The target is a PadR family transcriptional regulator from Actinomycetota, or possibly one domain of it. The site in question spans helices, strands and adjoining loops.

Target sequence: MNERTAQIRKGVVELAVLGLLVGGERYGSEIVDELGGQPALALTAGTVYPLLARLLKAEMISSTWRESPVGPPRKYYELTPRAATPTRRCIRPG

The binder is a nanobody, which begins as: QVQLVESGGGLVQAGGSLRLSCAASGRTSSINYIGWFRQAQGKEREFVATIEFLIDSTYYTNSVKGRFTISRDDATNTVYLQMNSLKPEDTAIYYCAANVNLENGDLLGESSFNYWGQGTQVTVSS

The predicted pose of the binder on its target:
Amino acid sequence: MNERTAQIRKGVVELAVLGLLVGGERYGSEIVDELGGQPALALTAGTVYPLLARLLKAEMISSTWRESPVGPPRKYYELTPRAATPTRRCIRPG
Amino acid sequence: QVQLVESGGGLVQAGGSLRLSCAASGRTSSINYIGWFRQAQGKEREFVATIEFLIDSTYYTNSVKGRFTISRDDATNTVYLQMNSLKPEDTAIYYCAANVNLENGDLLGESSFNYWGQGTQVTVSS
């Protein structure tokens, strides 16, 4: 796989994760399960978790630890208001 | 590899304060979270507090919220646990632990942490 194809796939995986979070918060393994099984996207834990870290750093998503009724606290991810809110300051090509 | 060394434990009267330190060395750039656990005599080890290195997010078990504060000094690769208003039930061996594998970082259980310090005793007398 050449460098350009790898970058396009990374972008598609990013959009898939962000799209899933439009529907509500998810924990990490839930994201892997819901988007897993698509070999062309290479959506494994090894792909998803580094992406989540990058999105957190970029403030496109945020995370929250929540108590769990059946085990230790679990980390949930959600879109930030910045990522979920239409921007009125930017004109974006469509 | 990551090494963790706790310090700052000791004997304190109820209502007192202690600050624990967790000094990290080795491949510290691989650390995603540092957490504190504690084990009282005759009990299972339990989660106390954690700090995420990427965004400095913190989380505390309910029994210590408002009394304990976890913080980080990036320059020294050291995480602190400031423990105020200590109670006899806070008596335990306190361990720091590091997560270096994002794939099992969804949970704040023992299995989510890859490296562990040797522990430091905290004893709170009535």

Every structure here is computed, and every verdict on binding is a prediction from a modelled interface, not a measurement. Residues are numbered sequentially along each chain, not by an antibody scheme.

At the outset, two of the binder's variable loops engage the site. In CDR2, Glu52 forms a salt bridge with target Lys75. In CDR3, Asp106 and Leu108 make backbone-to-backbone hydrogen bonds with target Lys75 and Pro73, respectively.

## Round 1: CDR1 and CDR3

Asn32→Leu + Gly105→Ala + Asp106→Phe + Leu107→Glu is expected to be a stronger binder than the starting design, and becomes the current lead.

Asp106 hydrogen-bonds to target Tyr49 and the backbone of Gly28 and Ser29. Phe106 gives up these bonds but keeps its backbone pairing, and its ring settles among target Tyr27, Gly28, Ser29, Val32, Tyr49, Leu52, Lys75 and Tyr77. Glu107 turns leucine's simple contact with target Arg74 into a salt bridge and hydrogen-bonds to target Tyr27. Leu32 and Ala105 both gain contact with target Tyr49. Nonpolar burial and charge pairing plausibly help, though no single mutation can be credited.

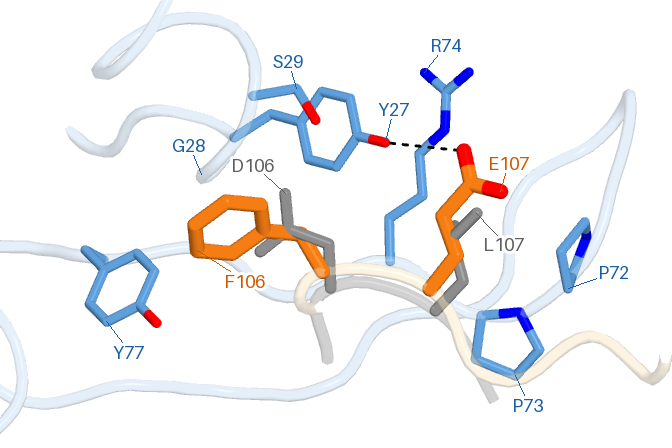
Asp106→Phe + Leu107→Glu, with old side chains gray, new ones orange, and target residues including Tyr27, Arg74 and Tyr77 blue. Dashes in these pictures mark polar contacts in a single prediction; some don't hold up in repeat predictions, and the text doesn't count them.

## Round 2: Position 59

Tyr59→His leaves the design about as likely to bind, by the model, and is not kept. Either ring rests against target Trp65, which may explain the tolerance.

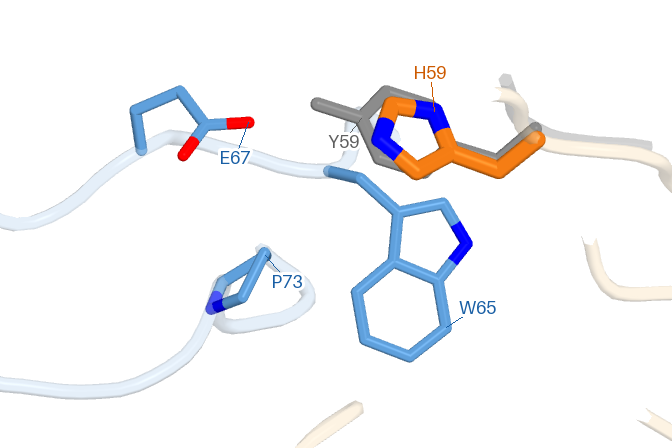
Tyr59→His beside target Trp65, Glu67 and Pro73.

## Round 3: Three leucines and an aspartate

With Glu52→Leu + Tyr59→Leu + Ala105→Asp + Phe106→Leu, a far weaker binder is expected. No reliable pose emerges, so the new contacts are unknown. The mutations remove the acid that pairs with target Lys75, take away two interface rings, and put a charge where alanine meets target Tyr49. Any of these could contribute.

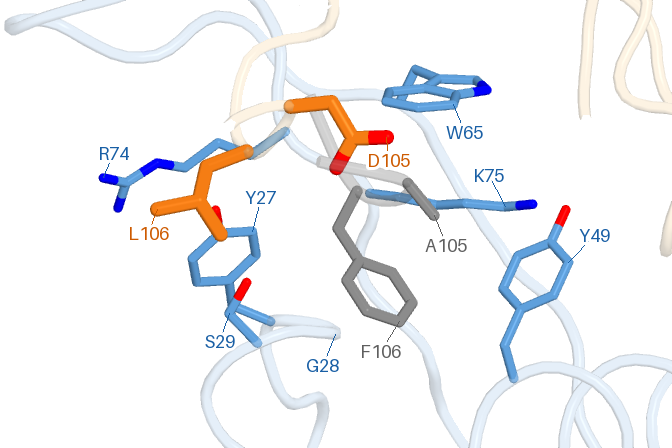
Phe106→Leu + Ala105→Asp, laid onto the earlier design's pose, near target Tyr27, Tyr49 and Lys75.

## Round 4: Positions 32 and 106

Leu32→Tyr + Phe106→Asn is much less likely to bind, by the model. Tyr32 loses leucine's hold on target Tyr49. Asn106 hydrogen-bonds to that tyrosine and touches target Gly28, but no longer reaches pocket residues such as Val32, Leu52 and Tyr77. The polar bond appears to be poor compensation for the lost packing.

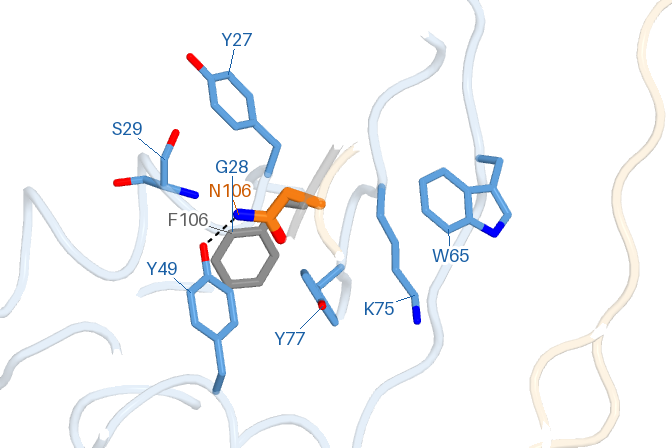
Phe106→Asn among target Gly28, Tyr49 and Tyr77.

## Round 5: Two tyrosines

Glu52→Tyr + Phe106→Tyr gives what is expected to be a much weaker binder. It cannot be placed on the target with confidence. Neutral Tyr52 cannot reproduce the salt bridge to target Lys75, and Tyr106 would bring a hydroxyl into a largely nonpolar pocket, but these effects cannot be separated.

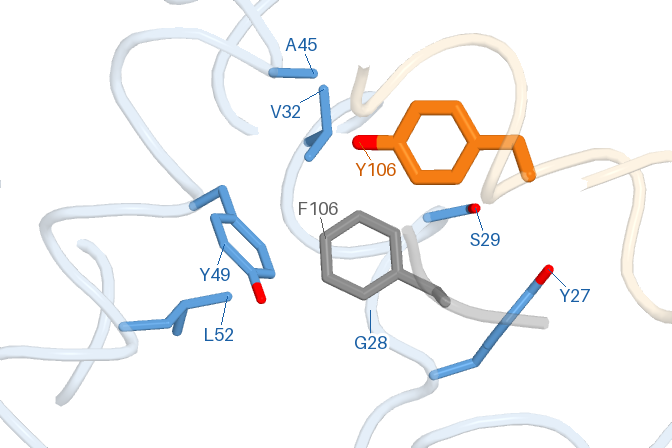
Phe106→Tyr, superimposed on the earlier design's pose, with target Val32, Tyr49 and Leu52.

## Round 6: Two alanines

By the model, Leu102→Ala + Gly109→Ala is more likely to bind, and both mutations join the current lead. Ala102 retains leucine's contacts with target Ala45 and Tyr49, while neighbouring binder Glu103 also reaches Ala45. Ala109 rests on target Pro72, which glycine only grazes. A methyl group seems sufficient at both positions, and replacing glycine may also steady the loop.

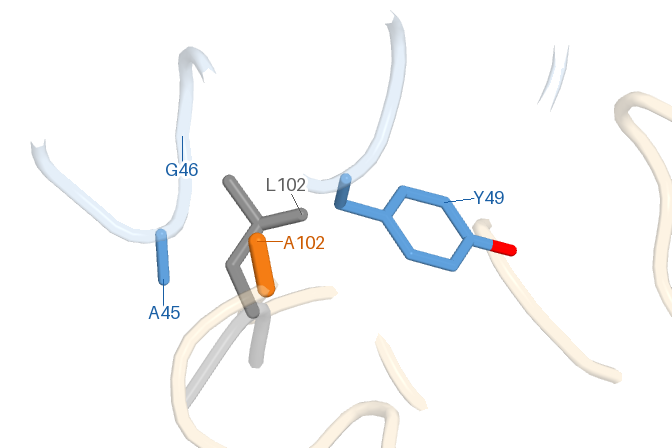
Leu102→Ala next to target Ala45, Gly46 and Tyr49.

## Round 7: Position 52

Glu52→Leu alone makes the design far less likely to bind, by the model. Glutamate supplies a salt bridge to target Lys75 and a hydrogen bond to target Tyr49. Leucine can form neither, and the variant finds no dependable pose. This single change suggests that Glu52 is a polar anchor for the interface.

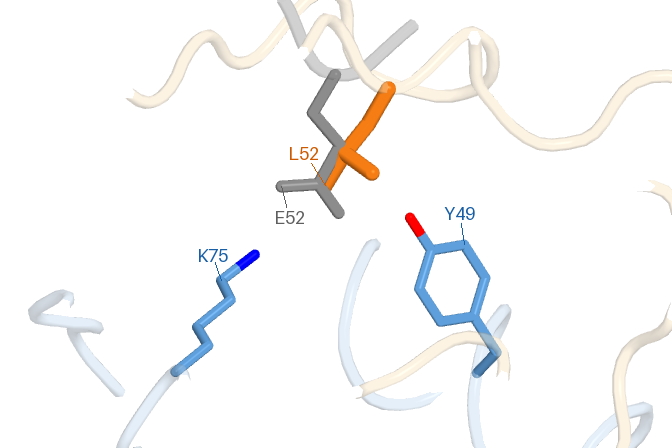
Glu52→Leu with target Tyr49 and Lys75.

## Round 8: Four nonpolar replacements

A weaker binder is expected from Tyr33→Phe + Leu54→Phe + Ile55→Val + Ala105→Ile. Phe33 loses tyrosine's contact with target Trp65, and the shorter Val55 keeps target Leu56 but not Ala53 or Lys57. Phe54 and Ile105 add bulk without finding new partners, while binder Ala102 and Phe106 come away from target Tyr49. Chemically conservative changes can apparently add up to a looser fit.

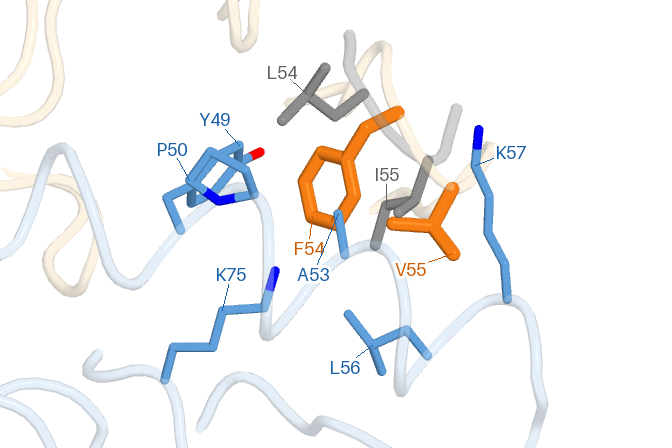
Leu54→Phe + Ile55→Val near target Tyr49, Ala53, Leu56 and Lys57.

## Round 9: Positions 59 and 105

Tyr59→Phe + Ala105→Asp is expected to be a far weaker binder. In the current lead, Tyr59 lies against target Trp65 and Pro73 and hydrogen-bonds to Glu67. Phenylalanine keeps the packing but lacks the hydroxyl for that bond. Asp105 leaves target Tyr49, as do binder Glu52 and Leu54, suggesting that a charge here unsettles the cluster around that ring.

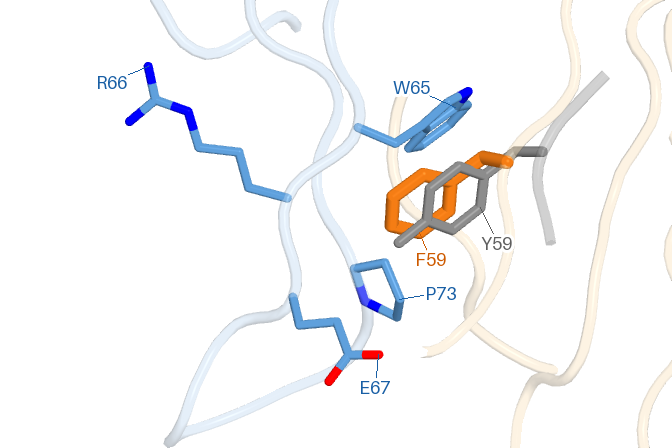
Tyr59→Phe alongside target Trp65, Arg66, Glu67 and Pro73.

## Round 10: Glycine and methionine

After Glu52→Gly + Phe106→Met, binding is much less likely, by the model. No convincing complex forms. Glycine has no side chain to offer target Lys75 or Tyr49, echoing round 7, so the part played by methionine is unclear.

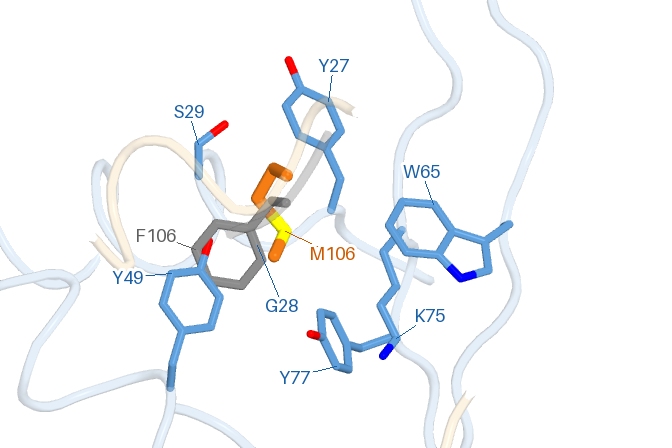
Phe106→Met with target Tyr27, Tyr49 and Tyr77.

## Round 11: Position 33 and CDR3

Tyr33→Leu + Asn101→His + Phe106→Asp + Glu107→Asn is far less likely to bind, by the model. Asp106 recovers its original hydrogen bonds to target Gly28 and Tyr49 but gives up most of the pocket. Asn107 stays on target Pro72 without the salt bridge to Arg74, and Leu33 only brushes target Trp65. Neither side chain at binder position 101 makes lasting contact. Undoing the packing and charge pairing of round 1 is a plausible cause.

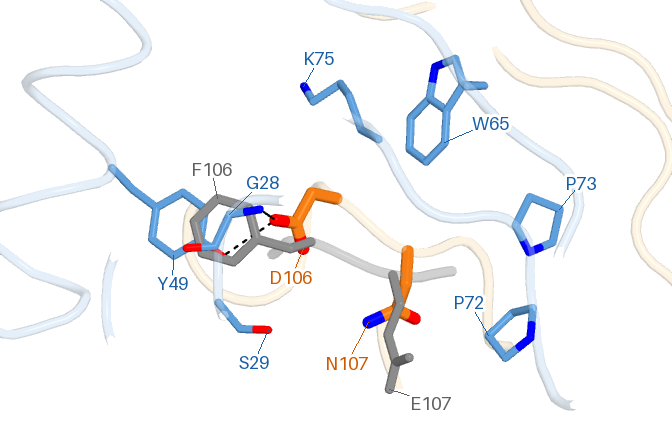
Phe106→Asp + Glu107→Asn near target Gly28, Tyr49, Pro72 and Lys75.

## Round 12: Position 33

Tyr33→Trp is expected to yield a weaker binder. Both side chains lean on target Trp65, so the contacts do not explain the decline.

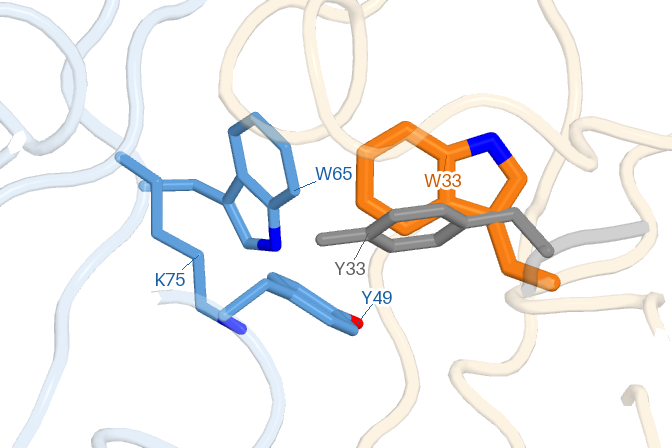
Tyr33→Trp beside target Tyr49, Trp65 and Lys75.

## Round 13: Position 59 and CDR3

The model rates Tyr59→Trp + Ala105→Ser + Phe106→Leu + Glu107→Gln much less likely to bind. Its pose is too uncertain to read. The mutations remove the hydroxyl that bonds to target Glu67, the ring in the pocket and the charge facing target Arg74, so blame cannot be assigned to any one.

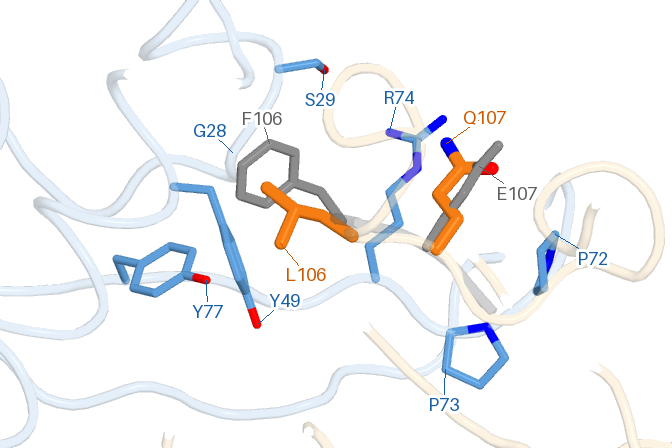
Phe106→Leu + Glu107→Gln with target Tyr49, Pro72, Arg74 and Tyr77.

## Round 14: Positions 102 and 107

Ala102→Gly + Glu107→Thr is expected to be a much weaker binder. Without its methyl group, binder residue 102 leaves target Tyr49 and only skims Ala45 and Gly46. Thr107 touches target Tyr27 but gives up Pro72 and the salt bridge to Arg74. Phe106 is still present, which suggests that its ring needs support from the surrounding loop.

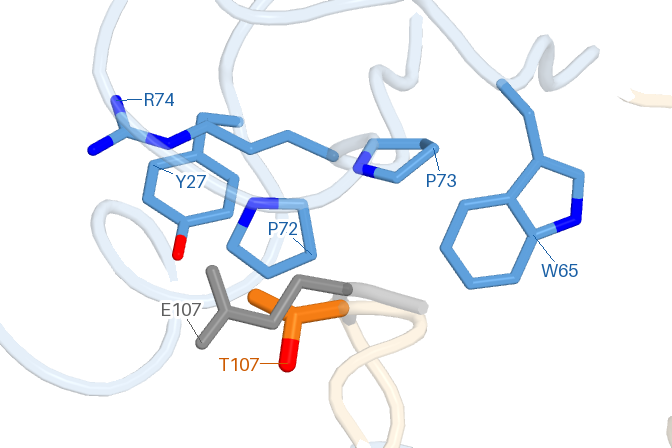
Glu107→Thr near target Tyr27, Pro72 and Arg74.

## Round 15: Positions 59 and 106

With Tyr59→Glu + Phe106→Tyr, the design is far less likely to bind, by the model. Glu59 keeps target Trp65 but loses Pro73 and the hydrogen bond to Glu67, whose like charge may repel it. Tyr106 has the same partners as phenylalanine, although burying its hydroxyl could carry a cost that contacts do not reveal.

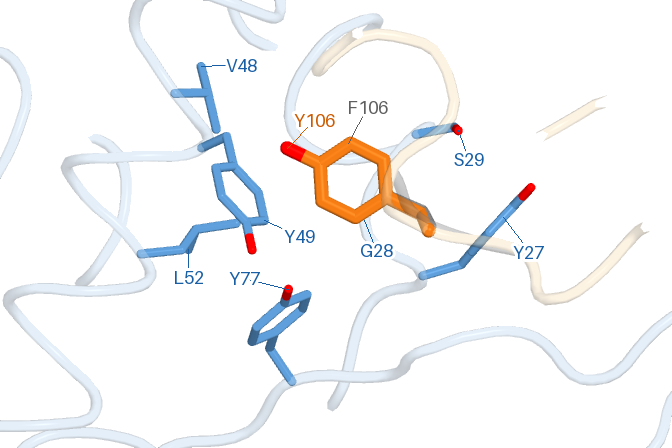
Phe106→Tyr among target Tyr27, Tyr49, Leu52 and Tyr77.

## Round 16: Position 99

Asn99→Leu is expected to make a stronger binder and is carried into the current lead. Neither residue touches the target consistently, and the only contact change is that binder Glu103 leaves target Ala45. The contacts therefore do not explain the gain; an effect on the shape of CDR3 is one possibility.

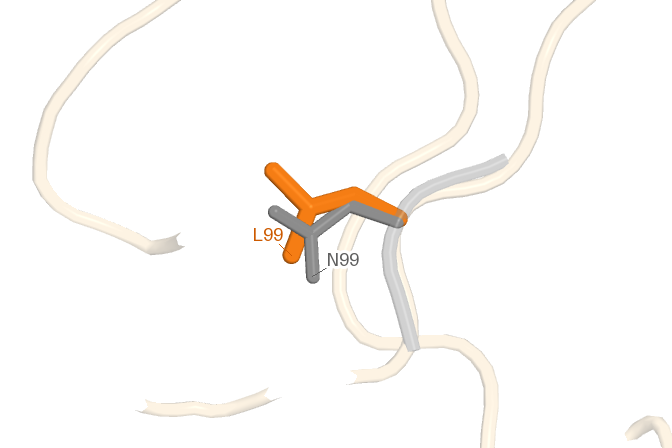
Asn99→Leu, with no target residue close enough to be drawn.

## Round 17: CDR2 and position 106

From Leu54→Gln + Ile55→Leu + Tyr59→Val + Phe106→Met, a far weaker binder is expected. Gln54 scarcely meets target Tyr49 and Ala53, Leu55 also loses Ala53, and Val59 lacks the hydrogen bond to target Glu67. Met106 reaches target Ala45 and Val48 but forfeits Tyr27, Ser29, Tyr77 and the backbone bond to Lys75. New contacts from binder Phe47 and Ser57 apparently fail to offset these losses.

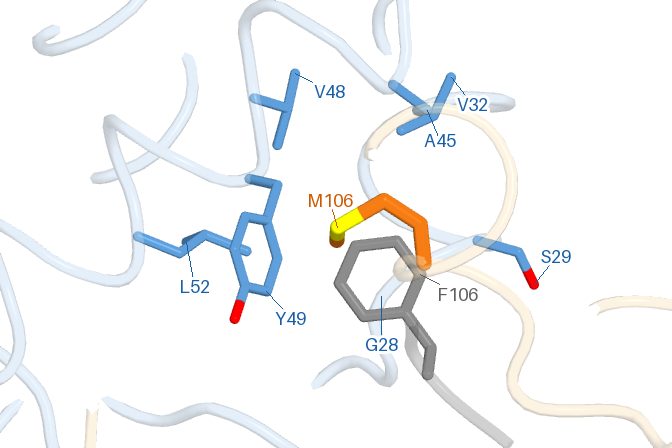
Phe106→Met among target Val32, Ala45, Val48, Tyr49 and Leu52.

## Round 18: All three loops

Tyr33→Glu + Glu52→Ile + Phe106→Trp + Glu107→Thr makes binding much less likely, by the model. There is no trustworthy pose. The acids that pair with target Lys75 and Arg74 are both gone, so the result says little about whether the pocket could hold tryptophan.

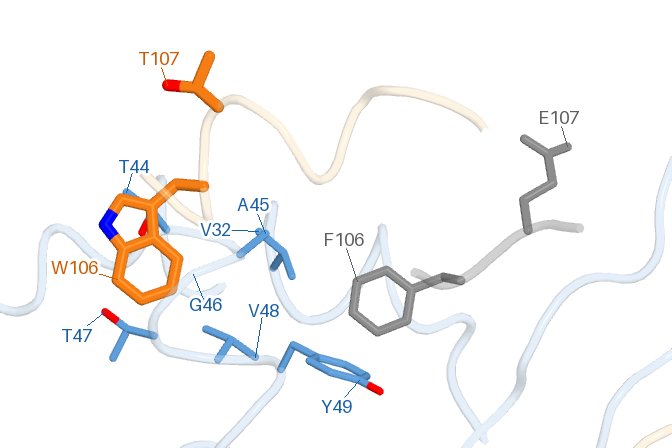
Phe106→Trp + Glu107→Thr, overlaid on the earlier design's pose, near target Val32, Ala45, Val48 and Tyr49.

## Round 19: Position 55

Ile55→Phe is expected to be a weaker binder than the current lead. The ring keeps target Ala53 and Leu56 but loses Lys57, and binder Leu54 loses its backbone hydrogen bond to that lysine. Although binder Tyr33 gains a bond to target Lys75, isoleucine appears to fit this helical surface better.

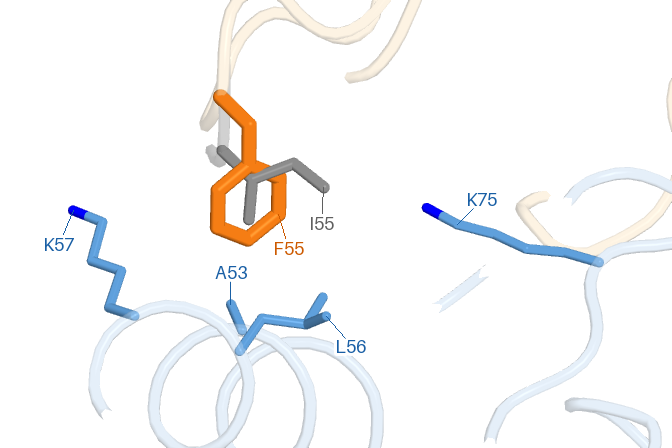
Ile55→Phe beside target Ala53, Leu56 and Lys57.

## The final design

The best design is the lead from round 16, which combines the mutations of rounds 1, 6 and 16. It is expected to be a far stronger binder than the starting nanobody, and its interface is modelled with confidence.

Final sequence: QVQLVESGGGLVQAGGSLRLSCAASGRTSSILYIGWFRQAQGKEREFVATIEFLIDSTYYTNSVKGRFTISRDDATNTVYLQMNSLKPEDTAIYYCAALVNAENAFELAESSFNYWGQGTQVTVSS

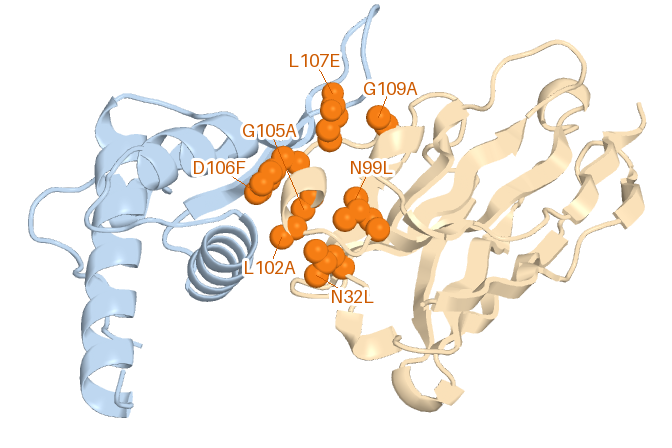
The final complex, with the target pale blue, the binder pale orange, and side chains that differ from the start as orange spheres.

## What this target wants

The predictions favor a nonpolar core flanked by two acids. Binder Glu52 pairs with target Lys75 and bonds to Tyr49, and every variant lacking it, including a single mutant, loses a reliable pose. Binder Phe106 fills the pocket lined by target Tyr27, Val32, Tyr49, Leu52 and Tyr77, while binder Glu107 pairs with target Arg74. Variants that replace either of these two fare far worse, though always with other mutations present.

Around target Tyr49, the favored binder has leucines at 32 and 54 and alanines at 102 and 105. Its Ile55 covers the adjacent helical surface, its Tyr33, Tyr59 and Leu108 gather on target Trp65, and its Ala109 meets target Pro72. Backbone hydrogen bonds from binder positions 106 and 108 hold CDR3 against the target. Leucine at 99 is favored despite making no steady contact.

The predictions argue against removing either acid or installing larger rings at binder positions 33 and 55. With less certainty, because the mutations come in groups, they also discourage a negative charge at 59 or 105, glycine at 102, and a small polar side chain at 106.